# Side-chain swaps in a nanobody against a YfhH family protein

Target, a YfhH family protein from Salibacterium aidingense: MKKKYSQMTEQELWEELADVNEKSKKAEQLGNPSEFAVYEQKRIMAEAYLLNPDDFMSGQRYSLKQEAGTFFVKYYNGVFAWGYREQSDKLEALPISLLGSITPSSI

Starting nanobody: QVQLVESGGGLVQAEGSLRLSCLVSGDISDDDLMGWYRQAPGKQREFVARILGRSSTRYADSVRGRFTISKDNSKKTLYLQMGSLQPEDTAVYYCRLLSPNDYWGQGTQVTVSS

The two are predicted to dock like this:
Amino acid sequence: MKKKYSQMTEQELWEELADVNEKSKKAEQLGNPSEFAVYEQKRIMAEAYLLNPDDFMSGQRYSLKQEAGTFFVKYYNGVFAWGYREQSDKLEALPISLLGSITPSSI
Amino acid sequence: QVQLVESGGGLVQAEGSLRLSCLVSGDISDDDLMGWYRQAPGKQREFVARILGRSSTRYADSVRGRFTISKDNSKKTLYLQMGSLQPEDTAVYYCRLLSPNDYWGQGTQVTVSS
Repeated sequence: MKKKYSQMTEQELWEELADVNEKSKKAEQLGNPSEFAVYEQKRIMAEAYLLNPDDFMSGQRYSLKQEAGTFFVKYYNGVFAWGYREQSDKLEALPISLLGSITPSSI
Repeated sequence: QVQLVESGGGLVQAEGSLRLSCLVSGDISDDDLMGWYRQAPGKQREFVARILGRSSTRYADSVRGRFTISKDNSKKTLYLQMGSLQPEDTAVYYCRLLSPNDYWGQGTQVTVSS
């Protein structure tokens, strides 16, 4: 039975991330988009558990690493940022590893 | 093709300090996972410290409170400040970068005499 990422040590998470990155690259090279997507999701989650949520700020707007647009963070719960995408009133959760840079205030 | 070059190792007396540097030949960013490992003679290579993002740091228990990892993206350099050095800290120290390929430096020798 594989350990959950929340139960892994720092070294286990680092080795897991290295392994996932290699497998993601192989899946992409072999043209296997389903397998690539599985390893990309694993990479996102492993990175989230390597980060510290306390390094992120509530009430701030962040760019998104994998898509255009920004995400306004209301609060954090574990490795998840809860907030809103642009022009949306739907509260969503994103792993903190998907948050990019704080977007400069345009207002 | 990224290269990592460690420097700053050497011979130091116990309780002394050293600062290791790791120069990266390419750009580094807050998305990169970077860190230090070490290998003493006859032992397996072990984790020392890592940094992810701007300041998300972790340390092995054996070095916590004595070593400090930091980086400067504009200088393409990772640092390890080592204080209160003991003979047990004697090892070859390796820089590691995951970006997303897994890169290792060639290592720098640190020798702590009693």

Residues are numbered sequentially along each chain, without an antibody numbering scheme. All structures and outcomes here are model predictions, untested by experiment.

The site is largely helical. Target Trp14 is surrounded by binder Leu33, Tyr37, Phe47, Arg50 and Arg96, while binder Leu52 rests against target Leu50 and Leu51. Salt bridges link the nanobody to target Glu10, Glu15 and Lys65, and CDR3 reaches along the helix to target Asn21 and Lys25. Every swap is in the binder and is made on the running best, initially the starting design.

## Trial 1: Ser56Asp and Arg58Lys

Swapping CDR2 Ser56 for Asp and Arg58 for Lys ranks worse. Ser56 originally hydrogen-bonds to the backbone of target Leu50, and Arg58 forms a salt bridge with target Glu10. The variant cannot be placed reliably. Asp may be repelled by target Asp55, or Lys may lack arginine's hydrogen-bonding reach. Both swaps are dropped.

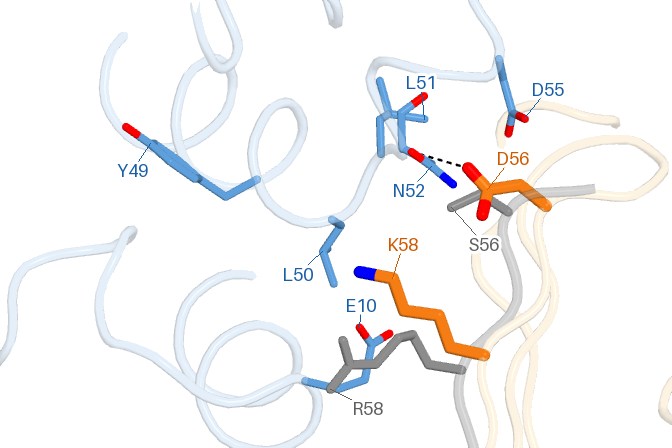
Ser56Asp and Arg58Lys near target Glu10, Leu50 and Asp55, with old side chains gray, new ones orange and target residues blue. In every panel, a dashed line is a polar contact in that particular model; the description keeps to bonds found in a majority of the models.

## Trial 2: Gly35Val and Ser56Asn

Gly35Val in CDR1 with Ser56Asn in CDR2 is predicted to bind far worse. Gly35 only grazes target Trp14, and Ser56 bonds to the target Leu50 backbone. The new binding geometry is uncertain. Valine could crowd the tryptophan, but the swaps cannot be separated, and neither is kept.

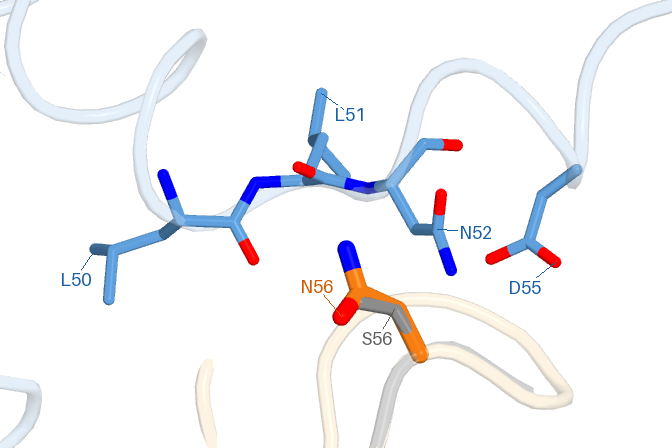
Ser56Asn, overlaid on the earlier pose, near target Leu50, Leu51, Asn52 and Asp55.

## Trial 3: Asp102Glu

With Asp102Glu in CDR3, predicted affinity decreases. Asp102 makes only marginal contact with target Ala18, and the variant has no dependable placement. The contacts do not explain why a longer side chain of the same charge costs anything. Asp102 stays.

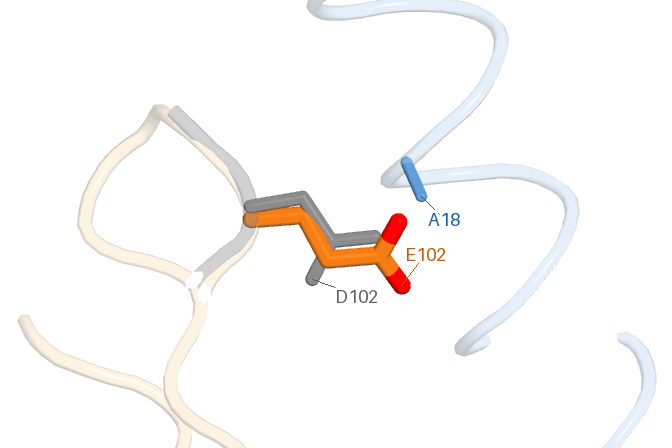
Asp102Glu beside target Ala18.

## Trial 4: Leu98Tyr

The CDR3 swap Leu98Tyr is predicted to be severely damaging. Leucine lies against target Leu17 and Ala18, a nonpolar patch on the helix. With tyrosine, the model settles on no trustworthy arrangement. A long, rigid ring is probably a poor fit here, and Leu98 is retained.

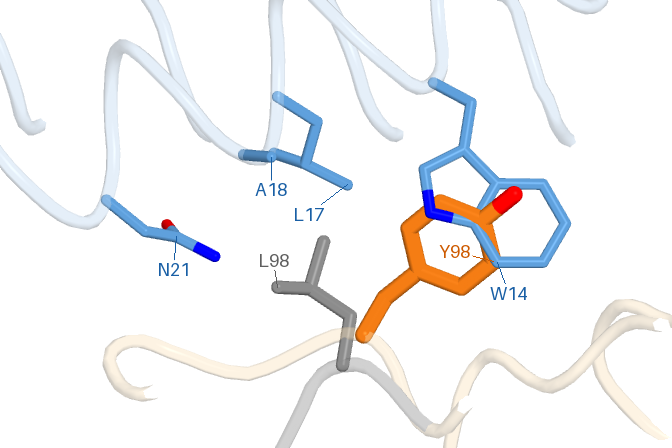
Leu98Tyr, overlaid on the earlier pose, near target Trp14, Leu17, Ala18 and Asn21.

## Trial 5: Ser55Gly and Asn101Asp

Ser55Gly in CDR2 with Asn101Asp in CDR3 ranks better. Ser55 brushes target Asp55, whereas glycine makes no consistent contact. At position 101, a hydrogen bond to target Lys25 becomes a salt bridge. Adding a complementary charge with little change in shape plausibly helps, although glycine's flexibility may also contribute. Both swaps enter the running best.

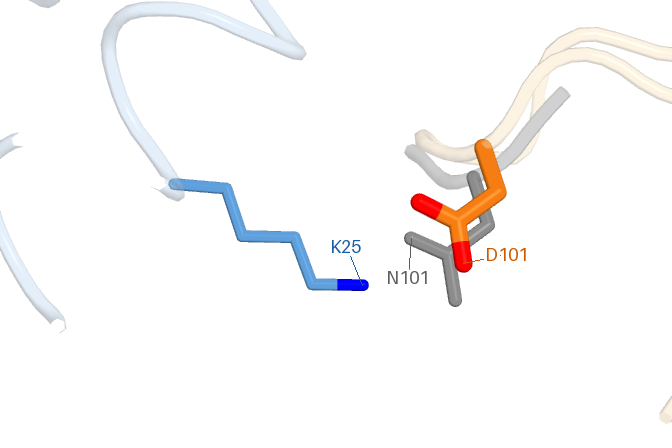
Asn101Asp beside target Lys25.

## Trial 6: Arg50Leu and Leu98Ile

The modelled interaction gets much weaker with Arg50Leu in CDR2 and Leu98Ile in CDR3. Arg50 lies against target Trp14, pairs with Glu10 and hydrogen-bonds to the Leu50 backbone; a leucine side chain can make neither polar interaction. Isoleucine branches nearer the backbone and may fit target Leu17 and Ala18 less well. Without a reliable complex, either swap could be responsible, and both are discarded.

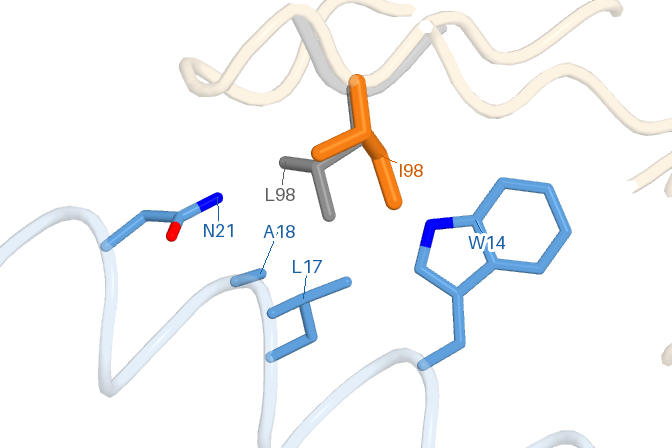
Leu98Ile, overlaid on the earlier pose, near target Trp14, Leu17, Ala18 and Asn21.

## Trial 7: Asp102Gly

Asp102Gly ranks far worse. The aspartate's faint contact with target Ala18 cannot account for this, and the variant's placement is unresolved. Since both lengthening and removing this side chain hurt, Asp102 may help shape CDR3. It remains in place.

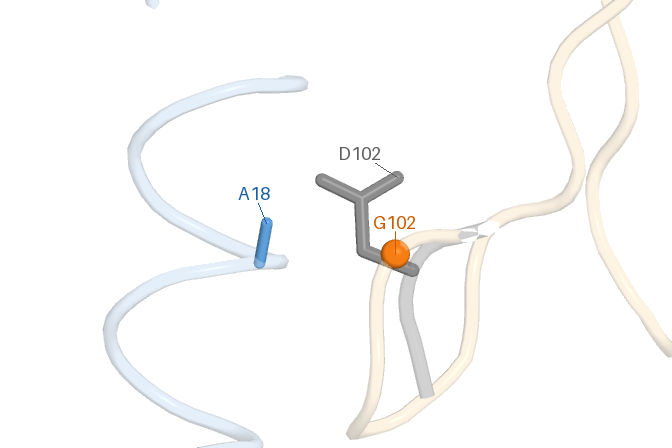
Asp102Gly, overlaid on the earlier pose, beside target Ala18.

## Trial 8: Gly35Ala and Ser56Pro

Predicted affinity decreases sharply with Gly35Ala and Ser56Pro. Gly35 skims target Trp14, and Ser56 now only lightly touches target Leu50, Leu51, Asn52 and Asp55. No convincing binding mode emerges. Alanine may intrude on the tryptophan, or proline may distort CDR2. Neither is carried forward.

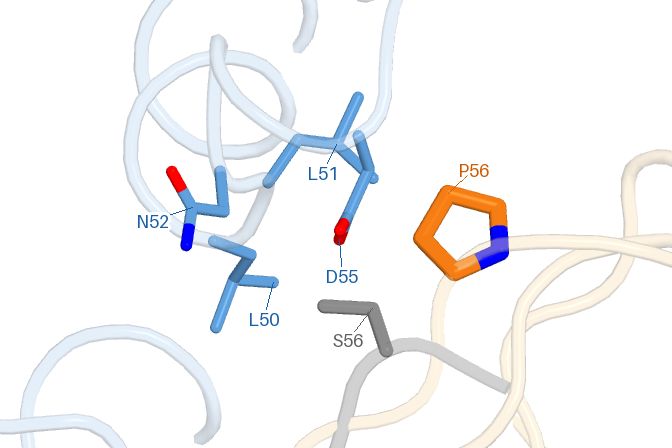
Ser56Pro near target Leu50, Leu51, Asn52 and Asp55.

## Trial 9: Leu33Met and Asp101Leu

Combining Leu33Met in CDR1 with Asp101Leu is predicted to bind worse. Methionine keeps the contact with target Trp14 and also reaches Leu50. Leu101 rests against target Glu22 and Lys25 but gives up the salt bridge. Binder Asp102 now presses on target Ala18 and approaches the like-charged Glu15. The poorer electrostatics may outweigh the added packing, and the pair is set aside.

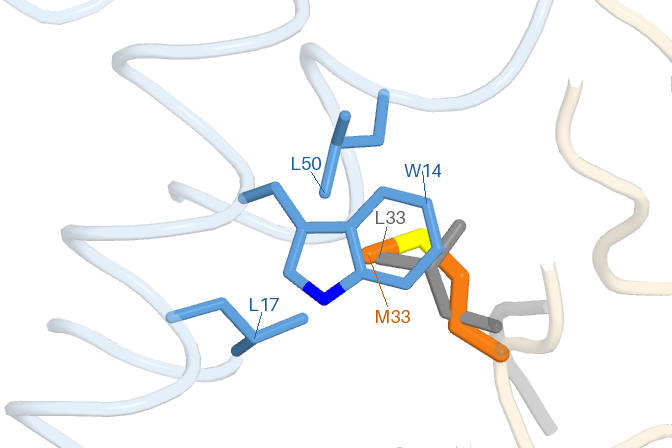
Leu33Met near target Trp14, Leu17 and Leu50.

## Trial 10: Ser56Thr

Ser56Thr is predicted to be tolerated, ranking about the same. Where serine makes only glancing contacts, threonine sits against target Leu51 and Asn52 and hydrogen-bonds to Asp55. A small hydroxyl-bearing residue appears to suit this spot, but the added contacts bring no clear gain, so Ser56 stays.

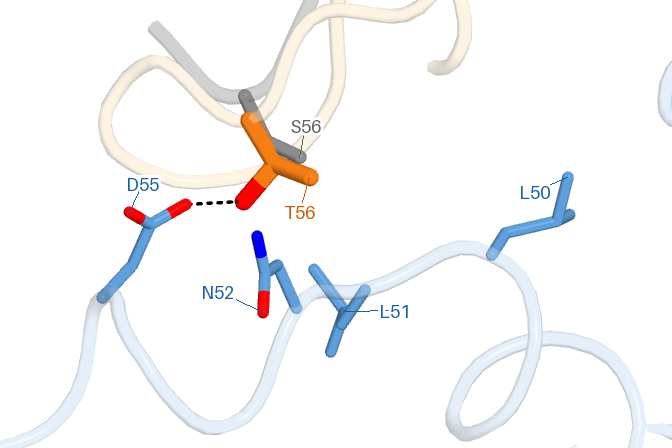
Ser56Thr near target Leu50, Leu51, Asn52 and Asp55.

## Trial 11: Leu33Met and Asp101Trp

Leu33Met paired with Asp101Trp ranks far worse. The running best has Leu33 against target Trp14 and Asp101 paired with target Lys25; the variant's contacts cannot be read with confidence. It differs from trial 9 only at position 101, so tryptophan appears more damaging there than leucine, perhaps through its bulk. Both swaps are dropped.

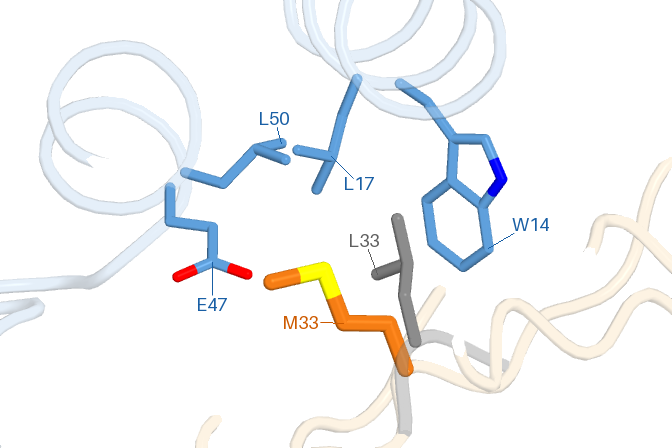
Leu33Met near target Trp14, Leu17, Glu47 and Leu50.

## Trial 12: Leu33Phe

Leu33Phe leaves predicted affinity essentially unchanged. The ring extends beyond target Trp14 to Leu17, Glu47 and Leu50. Binder Arg54 gains contact with target Phe56 and the Leu99 backbone, and binder Asp102 with target Ala18. However, framework residues Tyr37 and Phe47 lose their hold on target Trp14. Gains and losses seem to cancel, and Leu33 is kept.

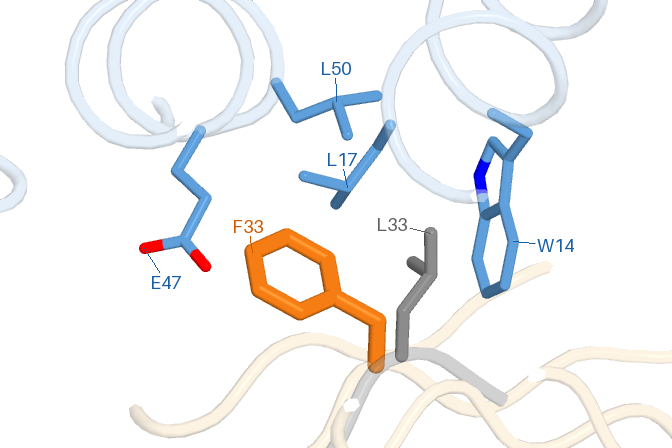
Leu33Phe near target Trp14, Leu17, Glu47 and Leu50.

## Trial 13: Pro100Arg

The modelled interaction gets stronger with Pro100Arg in CDR3. Proline rests on target Asn21 and bonds to it through the backbone. Arginine instead lies along target Lys25, makes a backbone hydrogen bond to it, and reaches Glu28 for a salt bridge. Binder Ser99 takes over the bond to target Asn21.

Elsewhere, binder Arg58 trades packing against target Glu10 for packing and a backbone bond at Leu50, and binder Phe47 loses contact with target Trp14. The gain probably reflects a long, positive side chain engaging more of the helix. Arg100 joins the running best.

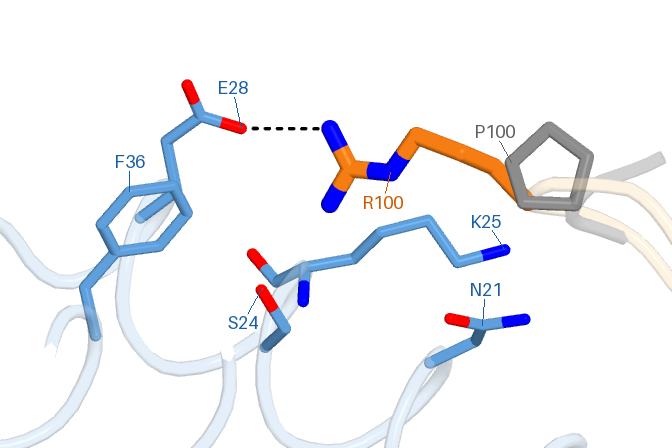
Pro100Arg near target Asn21, Lys25 and Glu28.

## Trial 14: Leu33Ile and Leu52Thr

Leu33Ile with Leu52Thr in CDR2 is predicted to be damaging. Isoleucine preserves the contacts Leu33 now makes with target Trp14 and Leu50. Threonine keeps target Leu51 and hydrogen-bonds to Asp55, but loses Leu50, as does binder Arg58. Binder Arg100 switches from target Glu28 to Glu40, beside the like-charged Arg43. Thinner nonpolar packing or this rearrangement could explain the decline. Neither swap is retained.

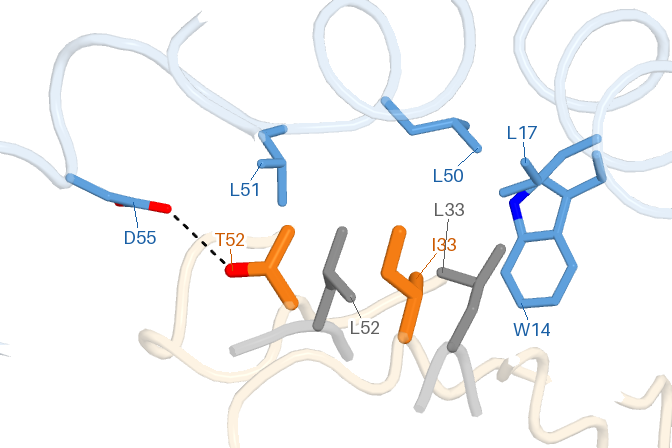
Leu33Ile and Leu52Thr near target Trp14, Leu50, Leu51 and Asp55.

## Trial 15: Arg100Phe

Arg100Phe ranks worse. Phenylalanine keeps the backbone bond to target Lys25 and spreads over Asn21, Ser24 and Lys25, but cannot form the salt bridge with Glu28. Both neutral residues seen here, proline and phenylalanine, fall below arginine, suggesting that its charge matters. Arg100 stays.

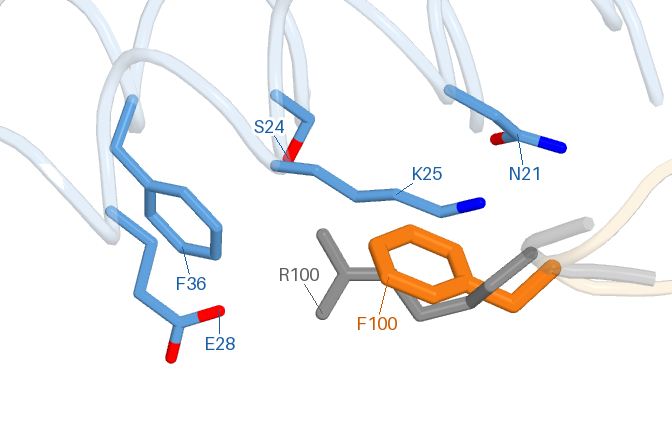
Arg100Phe near target Asn21, Ser24, Lys25 and Glu28.

## Trial 16: Asp101Tyr

Predicted affinity decreases with Asp101Tyr. Aspartate pairs with target Lys25, although it also lies near the like-charged Glu22. Tyrosine removes that repulsion but merely leans on the lysine, and binder Tyr37 loses a contact with target Gln11. Consistent with the leucine and tryptophan variants, the salt bridge seems worth more than packing here. Asp101 is kept.

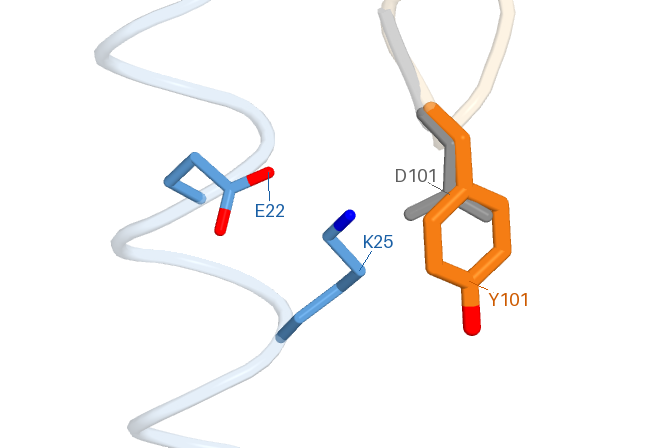
Asp101Tyr near target Glu22 and Lys25.

## Trial 17: Leu52Met

Leu52Met is predicted to bind about as well as the running best. Methionine holds on to target Leu51 while exchanging Leu50 for Glu47. Losing the Leu50 contact therefore need not be costly, at least when the side chain remains sizeable and nonpolar. With no clear benefit, Leu52 remains.

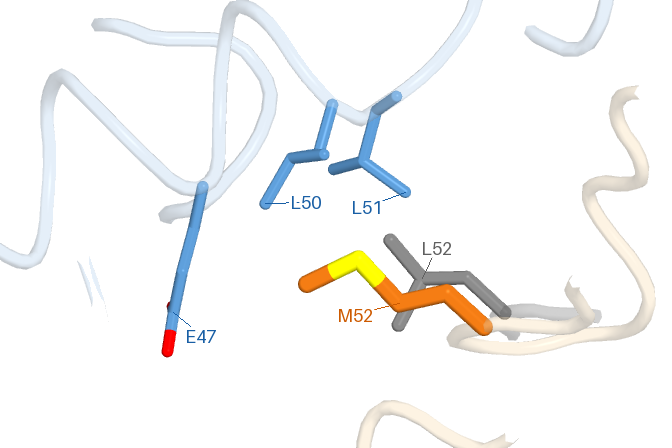
Leu52Met near target Glu47, Leu50 and Leu51.

## Trial 18: Arg50His

Arg50His is predicted to be advantageous. Histidine gives up the salt bridge with target Glu10 but still touches Glu10 and Trp14 and keeps the bond to the Leu50 backbone. It adds a hydrogen bond to target Trp14 and packing against Leu50. Binder Ser56 gains a bond to the target Asn52 backbone and contact with Asp55, while binder Arg58 shifts its packing from target Leu50 to Glu10.

A compact ring that both packs and hydrogen-bonds seems to suit this space, perhaps because Arg58 already supplies a charge partner for target Glu10. His50 enters the running best.

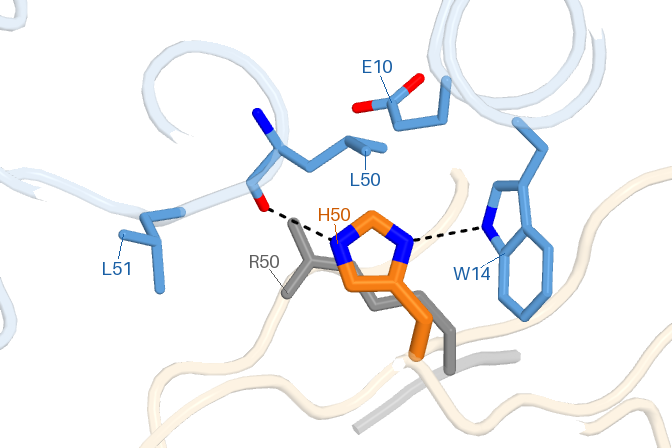
Arg50His near target Glu10, Trp14, Leu50 and Leu51.

## Trial 19: Leu33Ile and Arg58Ser

Leu33Ile together with Arg58Ser is predicted to bind far worse. Leu33 contacts target Trp14 and Leu50, while Arg58 pairs with target Glu10 and bonds to the backbone of Tyr49, Leu50 and Leu51. The variant yields no credible complex. Serine is too short to span that network and is the likelier cause, though neither swap is tried alone. Both are discarded.

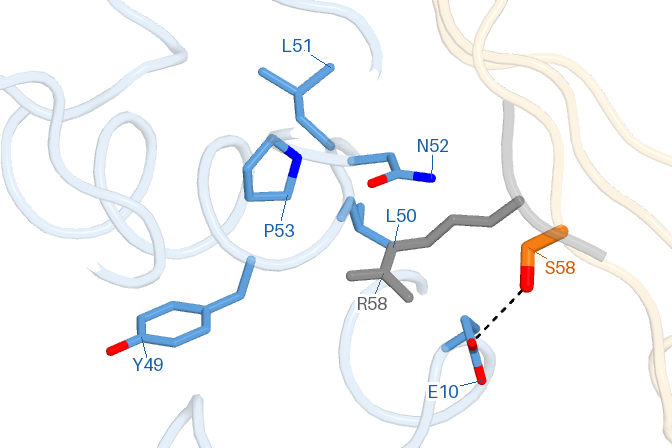
Arg58Ser near target Glu10, Tyr49, Leu50 and Leu51.

## Final design

The best design overall comes from trial 18 and carries Arg50His, Ser55Gly, Pro100Arg and Asn101Asp. It ranks far better than the start, and its interface is modelled with confidence.

Final sequence: QVQLVESGGGLVQAEGSLRLSCLVSGDISDDDLMGWYRQAPGKQREFVAHILGRGSTRYADSVRGRFTISKDNSKKTLYLQMGSLQPEDTAVYYCRLLSRDDYWGQGTQVTVSS

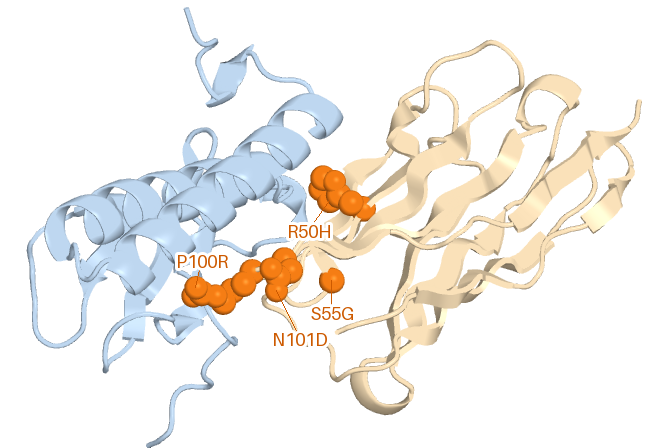
The whole final complex, with the target pale blue, the binder pale orange and side chains that differ from the start as orange spheres.

## What the target wants from a binder

The predictions favor a close-fitting, largely nonpolar surround for target Trp14, formed by binder Leu33, Tyr37, Phe47, His50, Arg96 and Leu98. Position 50 does best with a ring that can also hydrogen-bond, and position 98 prefers leucine to tyrosine. Phenylalanine at 33, methionine at 52 and threonine at 56 are tolerated without clear gain.

Around this core, they favor complementary charges: binder Arg58 for target Glu10 and the backbone around Leu50, Arg100 for target Glu28, and Asp101 for target Lys25. Binder Arg96 and Asp31 also pair with target Glu15 and Lys65, but are never varied.

The predictions argue against exchanging the charges at binder positions 100 and 101 for bulky neutral side chains, and against altering Asp102 despite its sparse contact. Enlarging Gly35, replacing Arg58, and putting Leu at 50 or Asp, Asn or Pro at 56 also look risky, although that evidence comes only from paired swaps. Against this target, matched charge and close fit appear to count for more than added contact.